# A Minibinder and Its Contacts with a GAF Protein

Our starting design is a 64-residue minibinder that sits with its C-terminal tail laid against a GAF domain-containing protein from cyanobacteria. Every structure and outcome we will discuss is computed, and none is measured by experiment.

The target sequence: MGRHFDGPLEDTVMPLTAIAKEMQQLLNAETAVVAIAEDTGQTIFYAAAVGKHAAFIAGKRSATHHSGLCGAVLASGKAALVCHPQTDVRIRQDLAEQLGITTALAVPVTDNGILVGALMALNRLDGQPFTQAEEQALMSYAETVKFE

The starting binder: MTLEEILKEYSKRPNVRYEFEEINGRLYLYVWFDDPDGKYPPNRLPNEGYLLVDGVWVPAPVFI

In the binder's tail, Pro61 rests on target Val89, Arg90 and Ile91, while Val62, Phe63 and Ile64 make backbone hydrogen bonds to the target. Those last two side chains settle among hydrophobic target residues, including Ile57 and Leu95. Nearby, the binder's first two strands face target Arg92, Gln93 and Asp94. Each candidate is made from the running best, initially this design, and compared with it.

## The strands and the tail

We begin with Arg26→Trp, on the binder's second strand, where the arginine only grazes target Thr87, Val89 and Gln93. Set against the running best, the variant is predicted to bind about equally well. The tryptophan just brushes target Gln93, so its large ring probably finds little surface to cover. We keep the arginine.

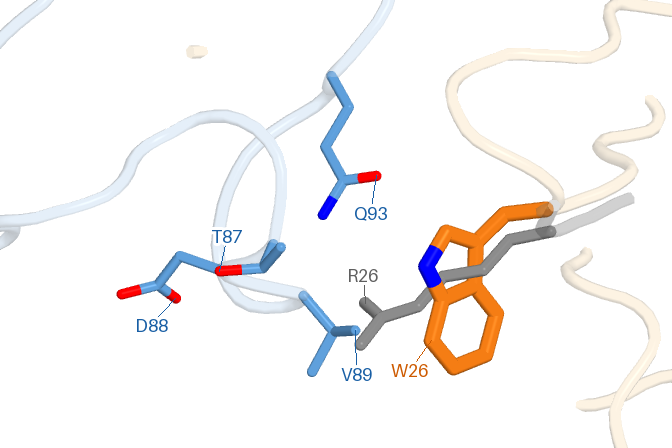
Arg26→Trp near target Val89 and Gln93, with the old side chain in gray, the new one in orange and target residues in blue. These views use one predicted model apiece and draw its polar contacts as dashes; the description keeps to bonds found in a majority of the models.

Next comes Pro46→Leu + Gly49→Ala. The binder's loop proline leans on target Arg92, and its third-strand glycine lightly touches target His66. The pair is expected to leave the binder far less able to bind, and is dropped. No reliable pose emerges, so there are no contacts to read. Proline restrains a backbone and glycine permits unusual angles, so either replacement could disturb the local shape.

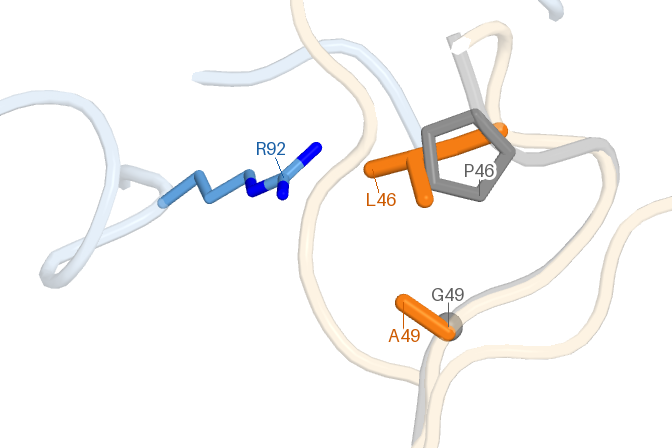
Pro46→Leu + Gly49→Ala laid onto the earlier pose, beside target Arg92.

Tyr28→Arg replaces a second-strand tyrosine that hydrogen-bonds to target Gln93. Modelled binding moves neither up nor down, and the tyrosine stays. Arginine keeps that bond and adds a salt bridge to target Asp94, while binder Ile23 loses its packing on Gln93. The bridge may only repay that loss and the cost of taking charges out of water.

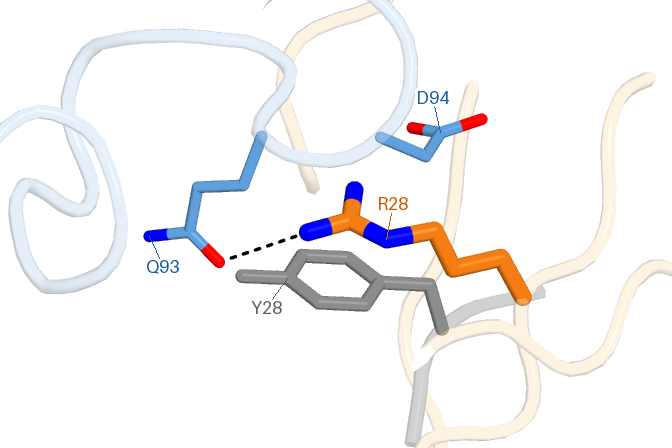
Tyr28→Arg with target Gln93 and Asp94.

Now to the tail, with Val62→Ile. The valine lies against target His66, and its backbone bonds to target His66 and Arg92. The variant's predicted hold is about as strong as that of the running best. Isoleucine preserves these contacts and also reaches target Ser62. There seems to be room for an extra carbon but little reward, so valine remains.

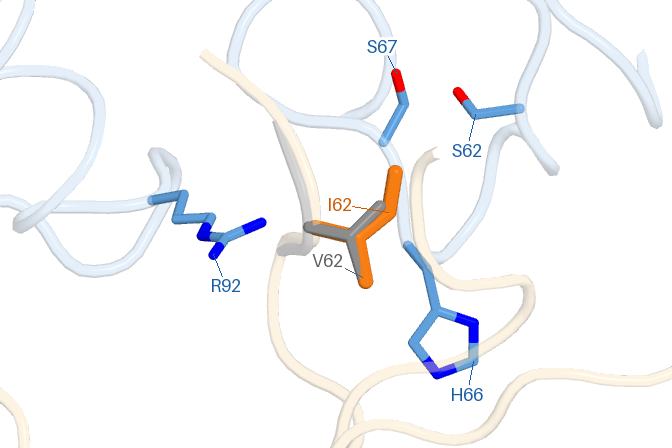
Val62→Ile among target Ser62, His66 and Arg92.

With Gly49→Ser, we revisit the binder glycine that skims target His66. Assuming the binder acquires it, the complex is expected to be about as stable as before, and we leave it aside. Serine makes no lasting target contact. Since this position accepts a small side chain, suspicion for the earlier pair leans toward Pro46→Leu, although that replacement is not tested alone.

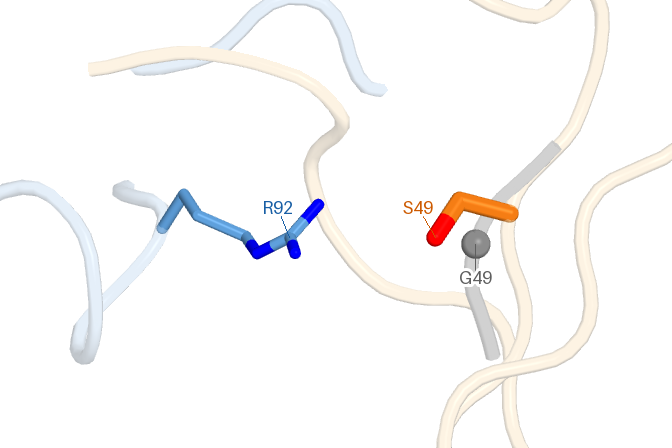
Gly49→Ser, with target Arg92 shown.

Pro61→Asn changes the tail residue resting on target Val89, Arg90 and Ile91. Its computed binding is essentially indistinguishable from that of the running best. Asparagine lies against target His66 and Gly68 instead, with a hydrogen bond to the Gly68 backbone and another from its own backbone to target Arg92. These polar contacts plausibly offset the lost packing. Proline is retained.

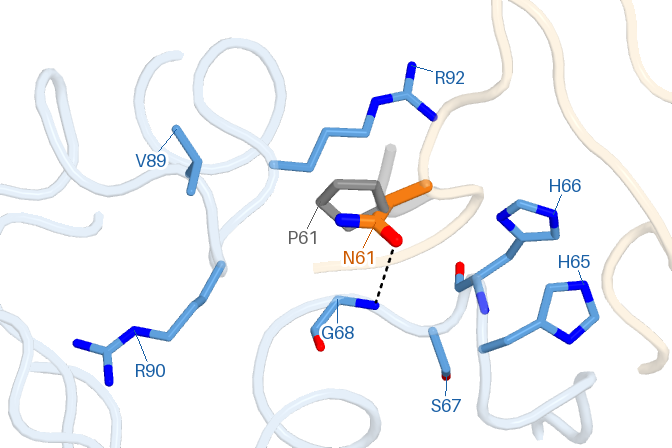
Pro61→Asn among target His66, Gly68, Val89 and Arg92.

## The loops and the contacts around His66

Ser11→Ala alters a binder loop residue with no persistent target contact. The variant is predicted to be far better able to bind, and becomes the running best. Alanine has no steady contact either. Elsewhere, binder Gly49 gains a backbone hydrogen bond to target His66, Tyr50 packs against that same histidine, and Asn24 bonds to target Gln93, while binder Tyr30 and Glu48 each lose an interaction. The effect looks indirect, perhaps through how the binder's fold settles, and the contacts do not establish its cause.

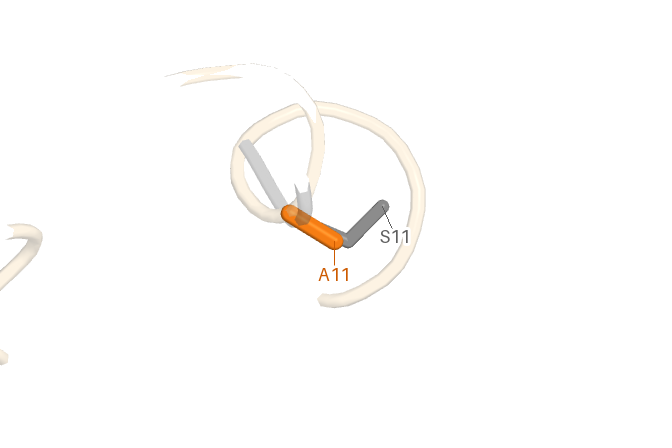
Ser11→Ala, with the old binder laid onto the new pose and no target residue close enough to draw.

On that background comes Asn43→Ser, at a binder loop residue that just reaches target Phe56 and Lys60. In the model, binding stays about level, and the replacement is not adopted. The shorter serine loses even those faint contacts, suggesting that they contribute little.

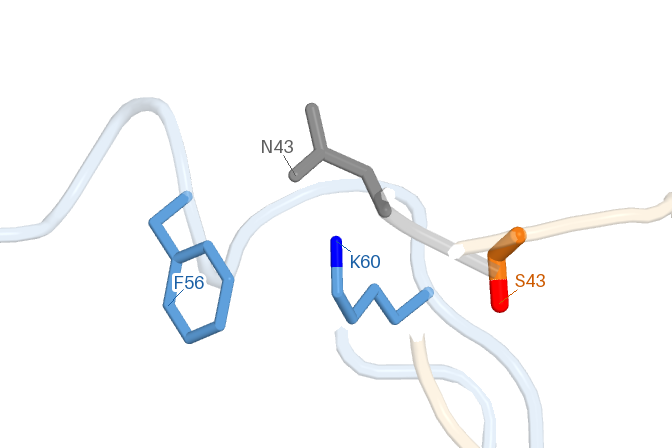
Asn43→Ser near target Phe56 and Lys60.

Pro61→Val returns us to the tail proline and its seat on target Val89 through Ile91. The predicted bond with the target is much weaker, so proline stays. The pose shifts, putting valine against target Tyr46, Phe56 and Lys60, and binder Ile23 loses its packing on target Gln93 and Asp94. A hydrophobic side chain without proline's ring may favor this other patch at the expense of the original fit.

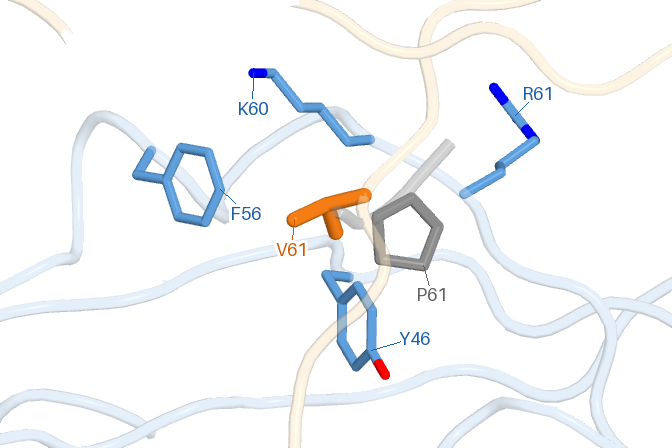
Pro61→Val with target Tyr46, Phe56 and Lys60, the old binder laid onto the new pose.

Next door is Val62→Thr. In the running best, valine packs on target His66 and makes backbone bonds to target His66, Ser67 and Arg92. With this replacement, the complex is expected to be much less stable, and we keep valine. Threonine adds a hydrogen bond to the His66 backbone, but the packing and the Ser67 bond disappear, and binder Tyr50 also leaves the histidine. Threonine has nearly valine's shape, and isoleucine was tolerated, so nonpolar character seems to matter here.

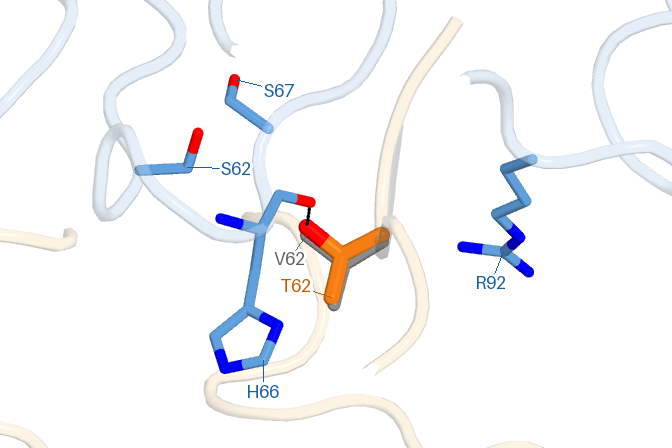
Val62→Thr beside target His66, Ser67 and Arg92.

In Arg26→Ile + Phe63→Ile, the binder's arginine starts out against target Val89, and its phenylalanine among target Tyr46, Phe56, Ile57, Lys60 and Leu95. Compared with the running best, the variant's computed binding is far inferior, and it is discarded. Ile26 hardly reaches Val89. Of the ring's packing partners, Ile63 keeps only Tyr46, and it also loses a backbone bond to target Ser67. An underfilled hydrophobic pocket is the likelier explanation, though the two replacements are not separated.

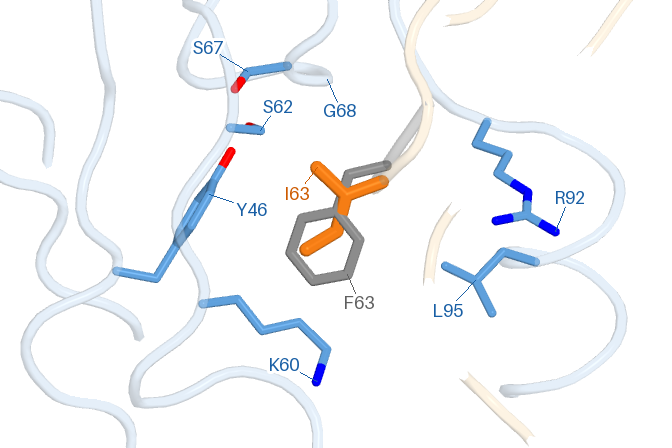
Phe63→Ile with target Tyr46, Lys60, Ser67 and Leu95.

Pro59→Gln + Val62→Gln changes two binder residues that both lean on target His66. The pair is predicted to make the binder much less capable of binding, and goes no further. Both glutamines still touch the histidine, and their side chains add hydrogen bonds to target His66 and Ser62, respectively. However, position 62 loses its backbone bonds to target Ser67 and Arg92. This fits a preference for a nonpolar residue there, though losing proline's rigidity may also contribute.

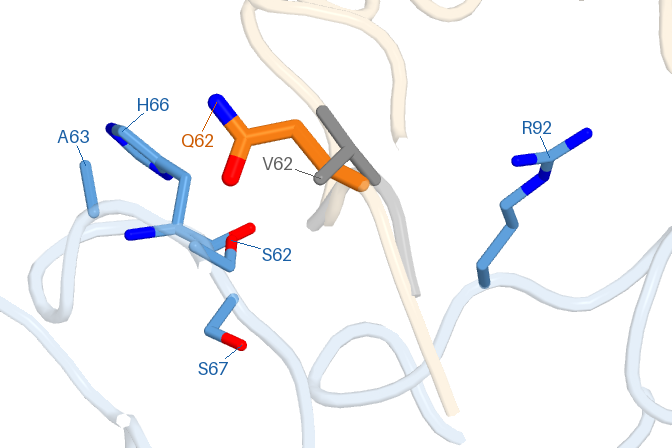
Val62→Gln among target Ser62, His66, Ser67 and Arg92.

## Around Asp94 and Lys60

Consider Glu21→Lys + Asn43→Asp. The binder's first-strand glutamate has no steady contact in the running best, though it lay near the like-charged target Asp94 at the start. The asparagine grazes target Phe56 and Lys60. Predicted binding moves upward, and this pair joins Ser11→Ala in the running best. Lys21 forms a salt bridge with target Asp94, despite sitting near the positive target Arg92, while Asp43 still only grazes the same neighbors. Better charge matching is a plausible reason, but neither replacement can be credited alone.

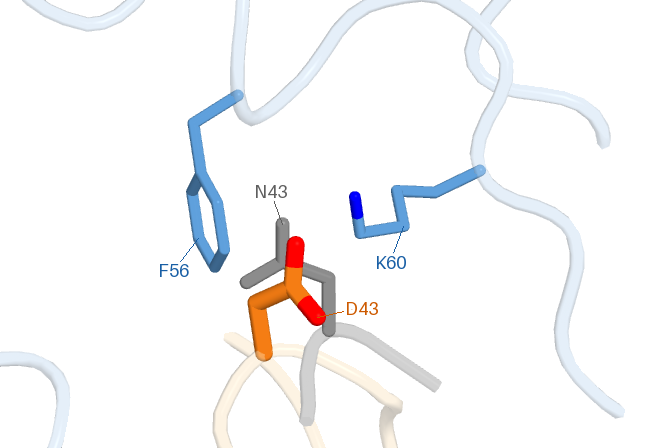
Asn43→Asp near target Phe56 and Lys60.

Ile23→Arg + Leu45→Lys replaces the binder isoleucine packed on target Gln93 and Asp94, and the leucine packed on target Lys60. The modelled attachment is much weaker than in the running best, which stands. Arg23 makes a salt bridge with Asp94 and Lys45 bonds to the backbone of target Arg61, but binder Asn24 loses hydrogen bonds to target Gln86 and Gln93. Those losses may outweigh the gains, and both new positive charges arrive near existing ones.

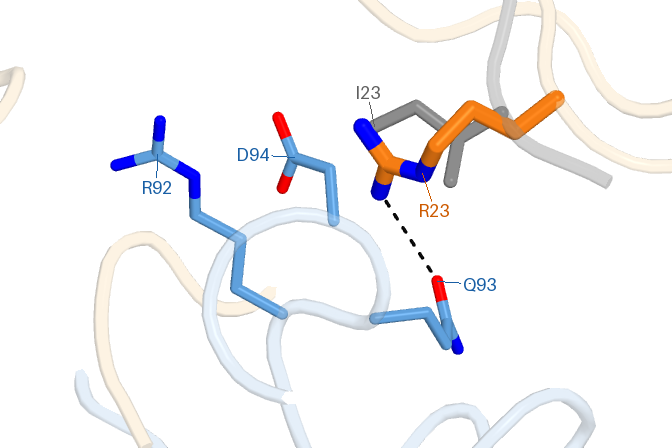
Ile23→Arg with target Arg92, Gln93 and Asp94.

## The fourth strand and the tail

Val56→Gln concerns a residue on the binder's fourth strand that makes no regular contact with the target. Should the binder acquire it, the complex is predicted to remain about as stable. Glutamine finds no partner either, which probably explains the indifference. Valine stays.

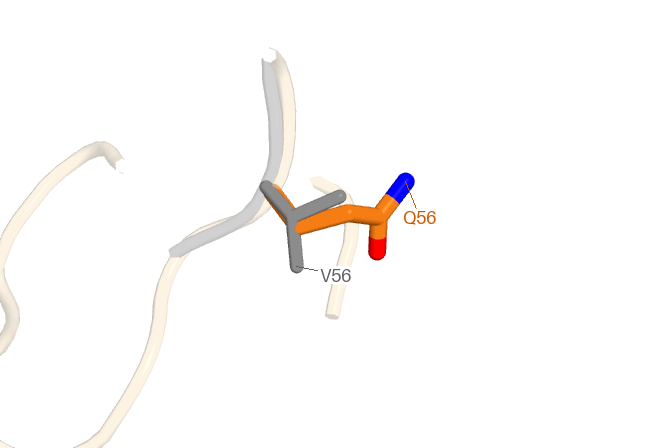
Val56→Gln, with no target residue near enough to draw.

Pro61→Ile replaces the tail proline, which now packs along target Val89 through Arg92. Against the running best, predicted binding is inferior, and we retain proline. The pose shifts, isoleucine meets target Tyr46, Ile57, Lys60 and Ser62, and binder Lys21 loses its salt bridge to target Asp94. As with valine, the side chain appears to trade the original seat for another patch.

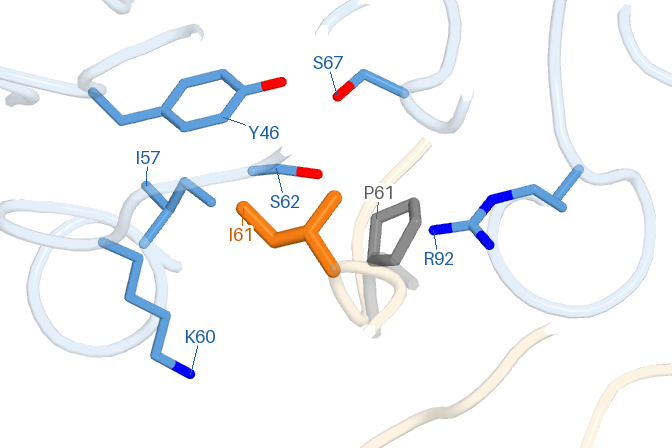
Pro61→Ile with target Tyr46, Ile57, Lys60 and Ser62, the old binder laid onto the new pose.

In Arg26→Trp + Ala60→Leu, the binder's arginine rests on target Val89, and its alanine makes a backbone bond to target His66. The variant is expected to be far less able to bind, and is set aside. The model cannot place it with confidence. Tryptophan alone was tolerated in the starting design, so crowding by leucine at the base of the tail is the likelier cause, though this remains an inference.

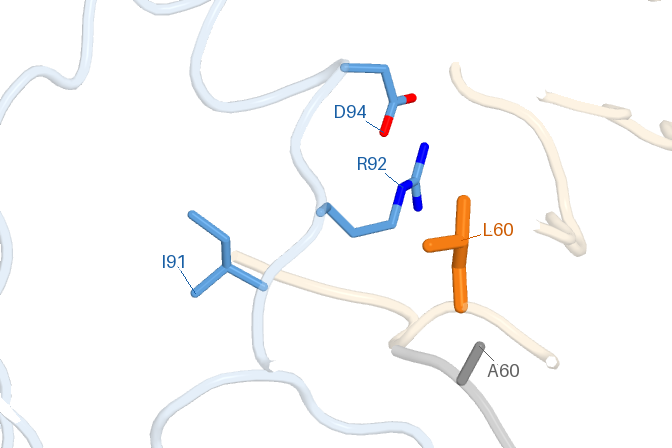
Ala60→Leu with target Ile91, Arg92 and Asp94.

Pro61→Leu again replaces the binder proline lying along target Val89 through Arg92. Modelled binding moves sharply downward, so the running best is unchanged. The pose shifts, with leucine against target Tyr46, Ser62 and Ser67, and binder Ile23 and Asn24 each lose a contact. Valine, isoleucine and leucine all end up by Tyr46, whereas asparagine does not, which suggests that open-chain hydrophobic residues here pull the binder out of position.

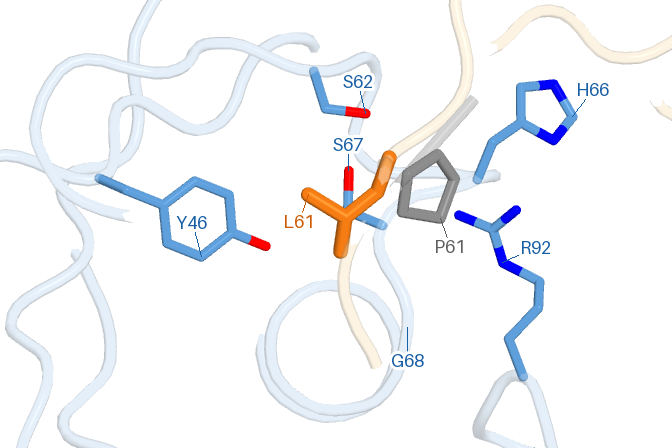
Pro61→Leu with target Tyr46, Ser62 and Ser67, the old binder laid onto the new pose.

## The whole interface

The best design carries Ser11→Ala + Glu21→Lys + Asn43→Asp. It has a confidently modelled interface and is predicted to bind far better than the start.

Its sequence: MTLEEILKEYAKRPNVRYEFKEINGRLYLYVWFDDPDGKYPPDRLPNEGYLLVDGVWVPAPVFI

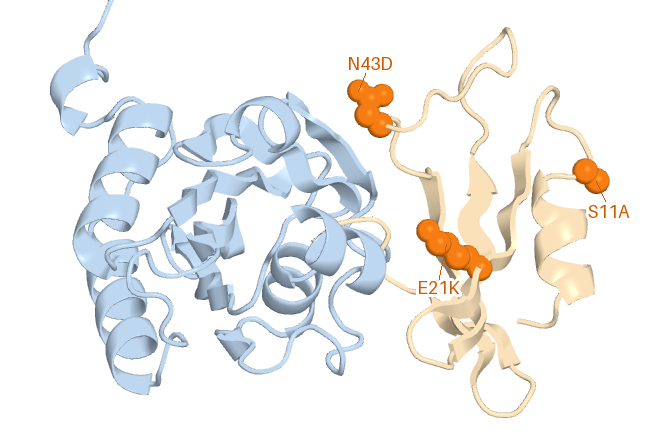
The final complex, with the target in pale blue, the binder in pale orange and the side chains that differ from the start as orange spheres.

So what does this target want? The predictions favor a binder tail that makes backbone bonds to target His66, Ser67, Leu69 and Arg92. Along that tail, they favor a small residue at 60, proline at 61 (with asparagine tolerated), and valine or isoleucine at 62. Phenylalanine at 63 and isoleucine at 64 cover the hydrophobic surface around target Ile57 and Leu95, although position 64 is never varied.

Around the tail, the favored binder keeps Ile23 against target Gln93 and Asp94, Asn24 bonded to target Gln86 and Gln93, Leu45 on target Lys60, and Tyr50 on target His66. It has alanine at 11, away from the interface, and lysine at 21 facing target Asp94, together with aspartate at 43.

The predictions discourage valine, isoleucine or leucine at binder position 61 and polar side chains at 62. Less firmly, because these changes come in pairs, they discourage enlarging Ala60, shrinking Phe63, replacing Pro46, or putting positive charges at 23 and 45. In these models, a new hydrogen bond or salt bridge is seldom enough when it costs existing packing or backbone bonds.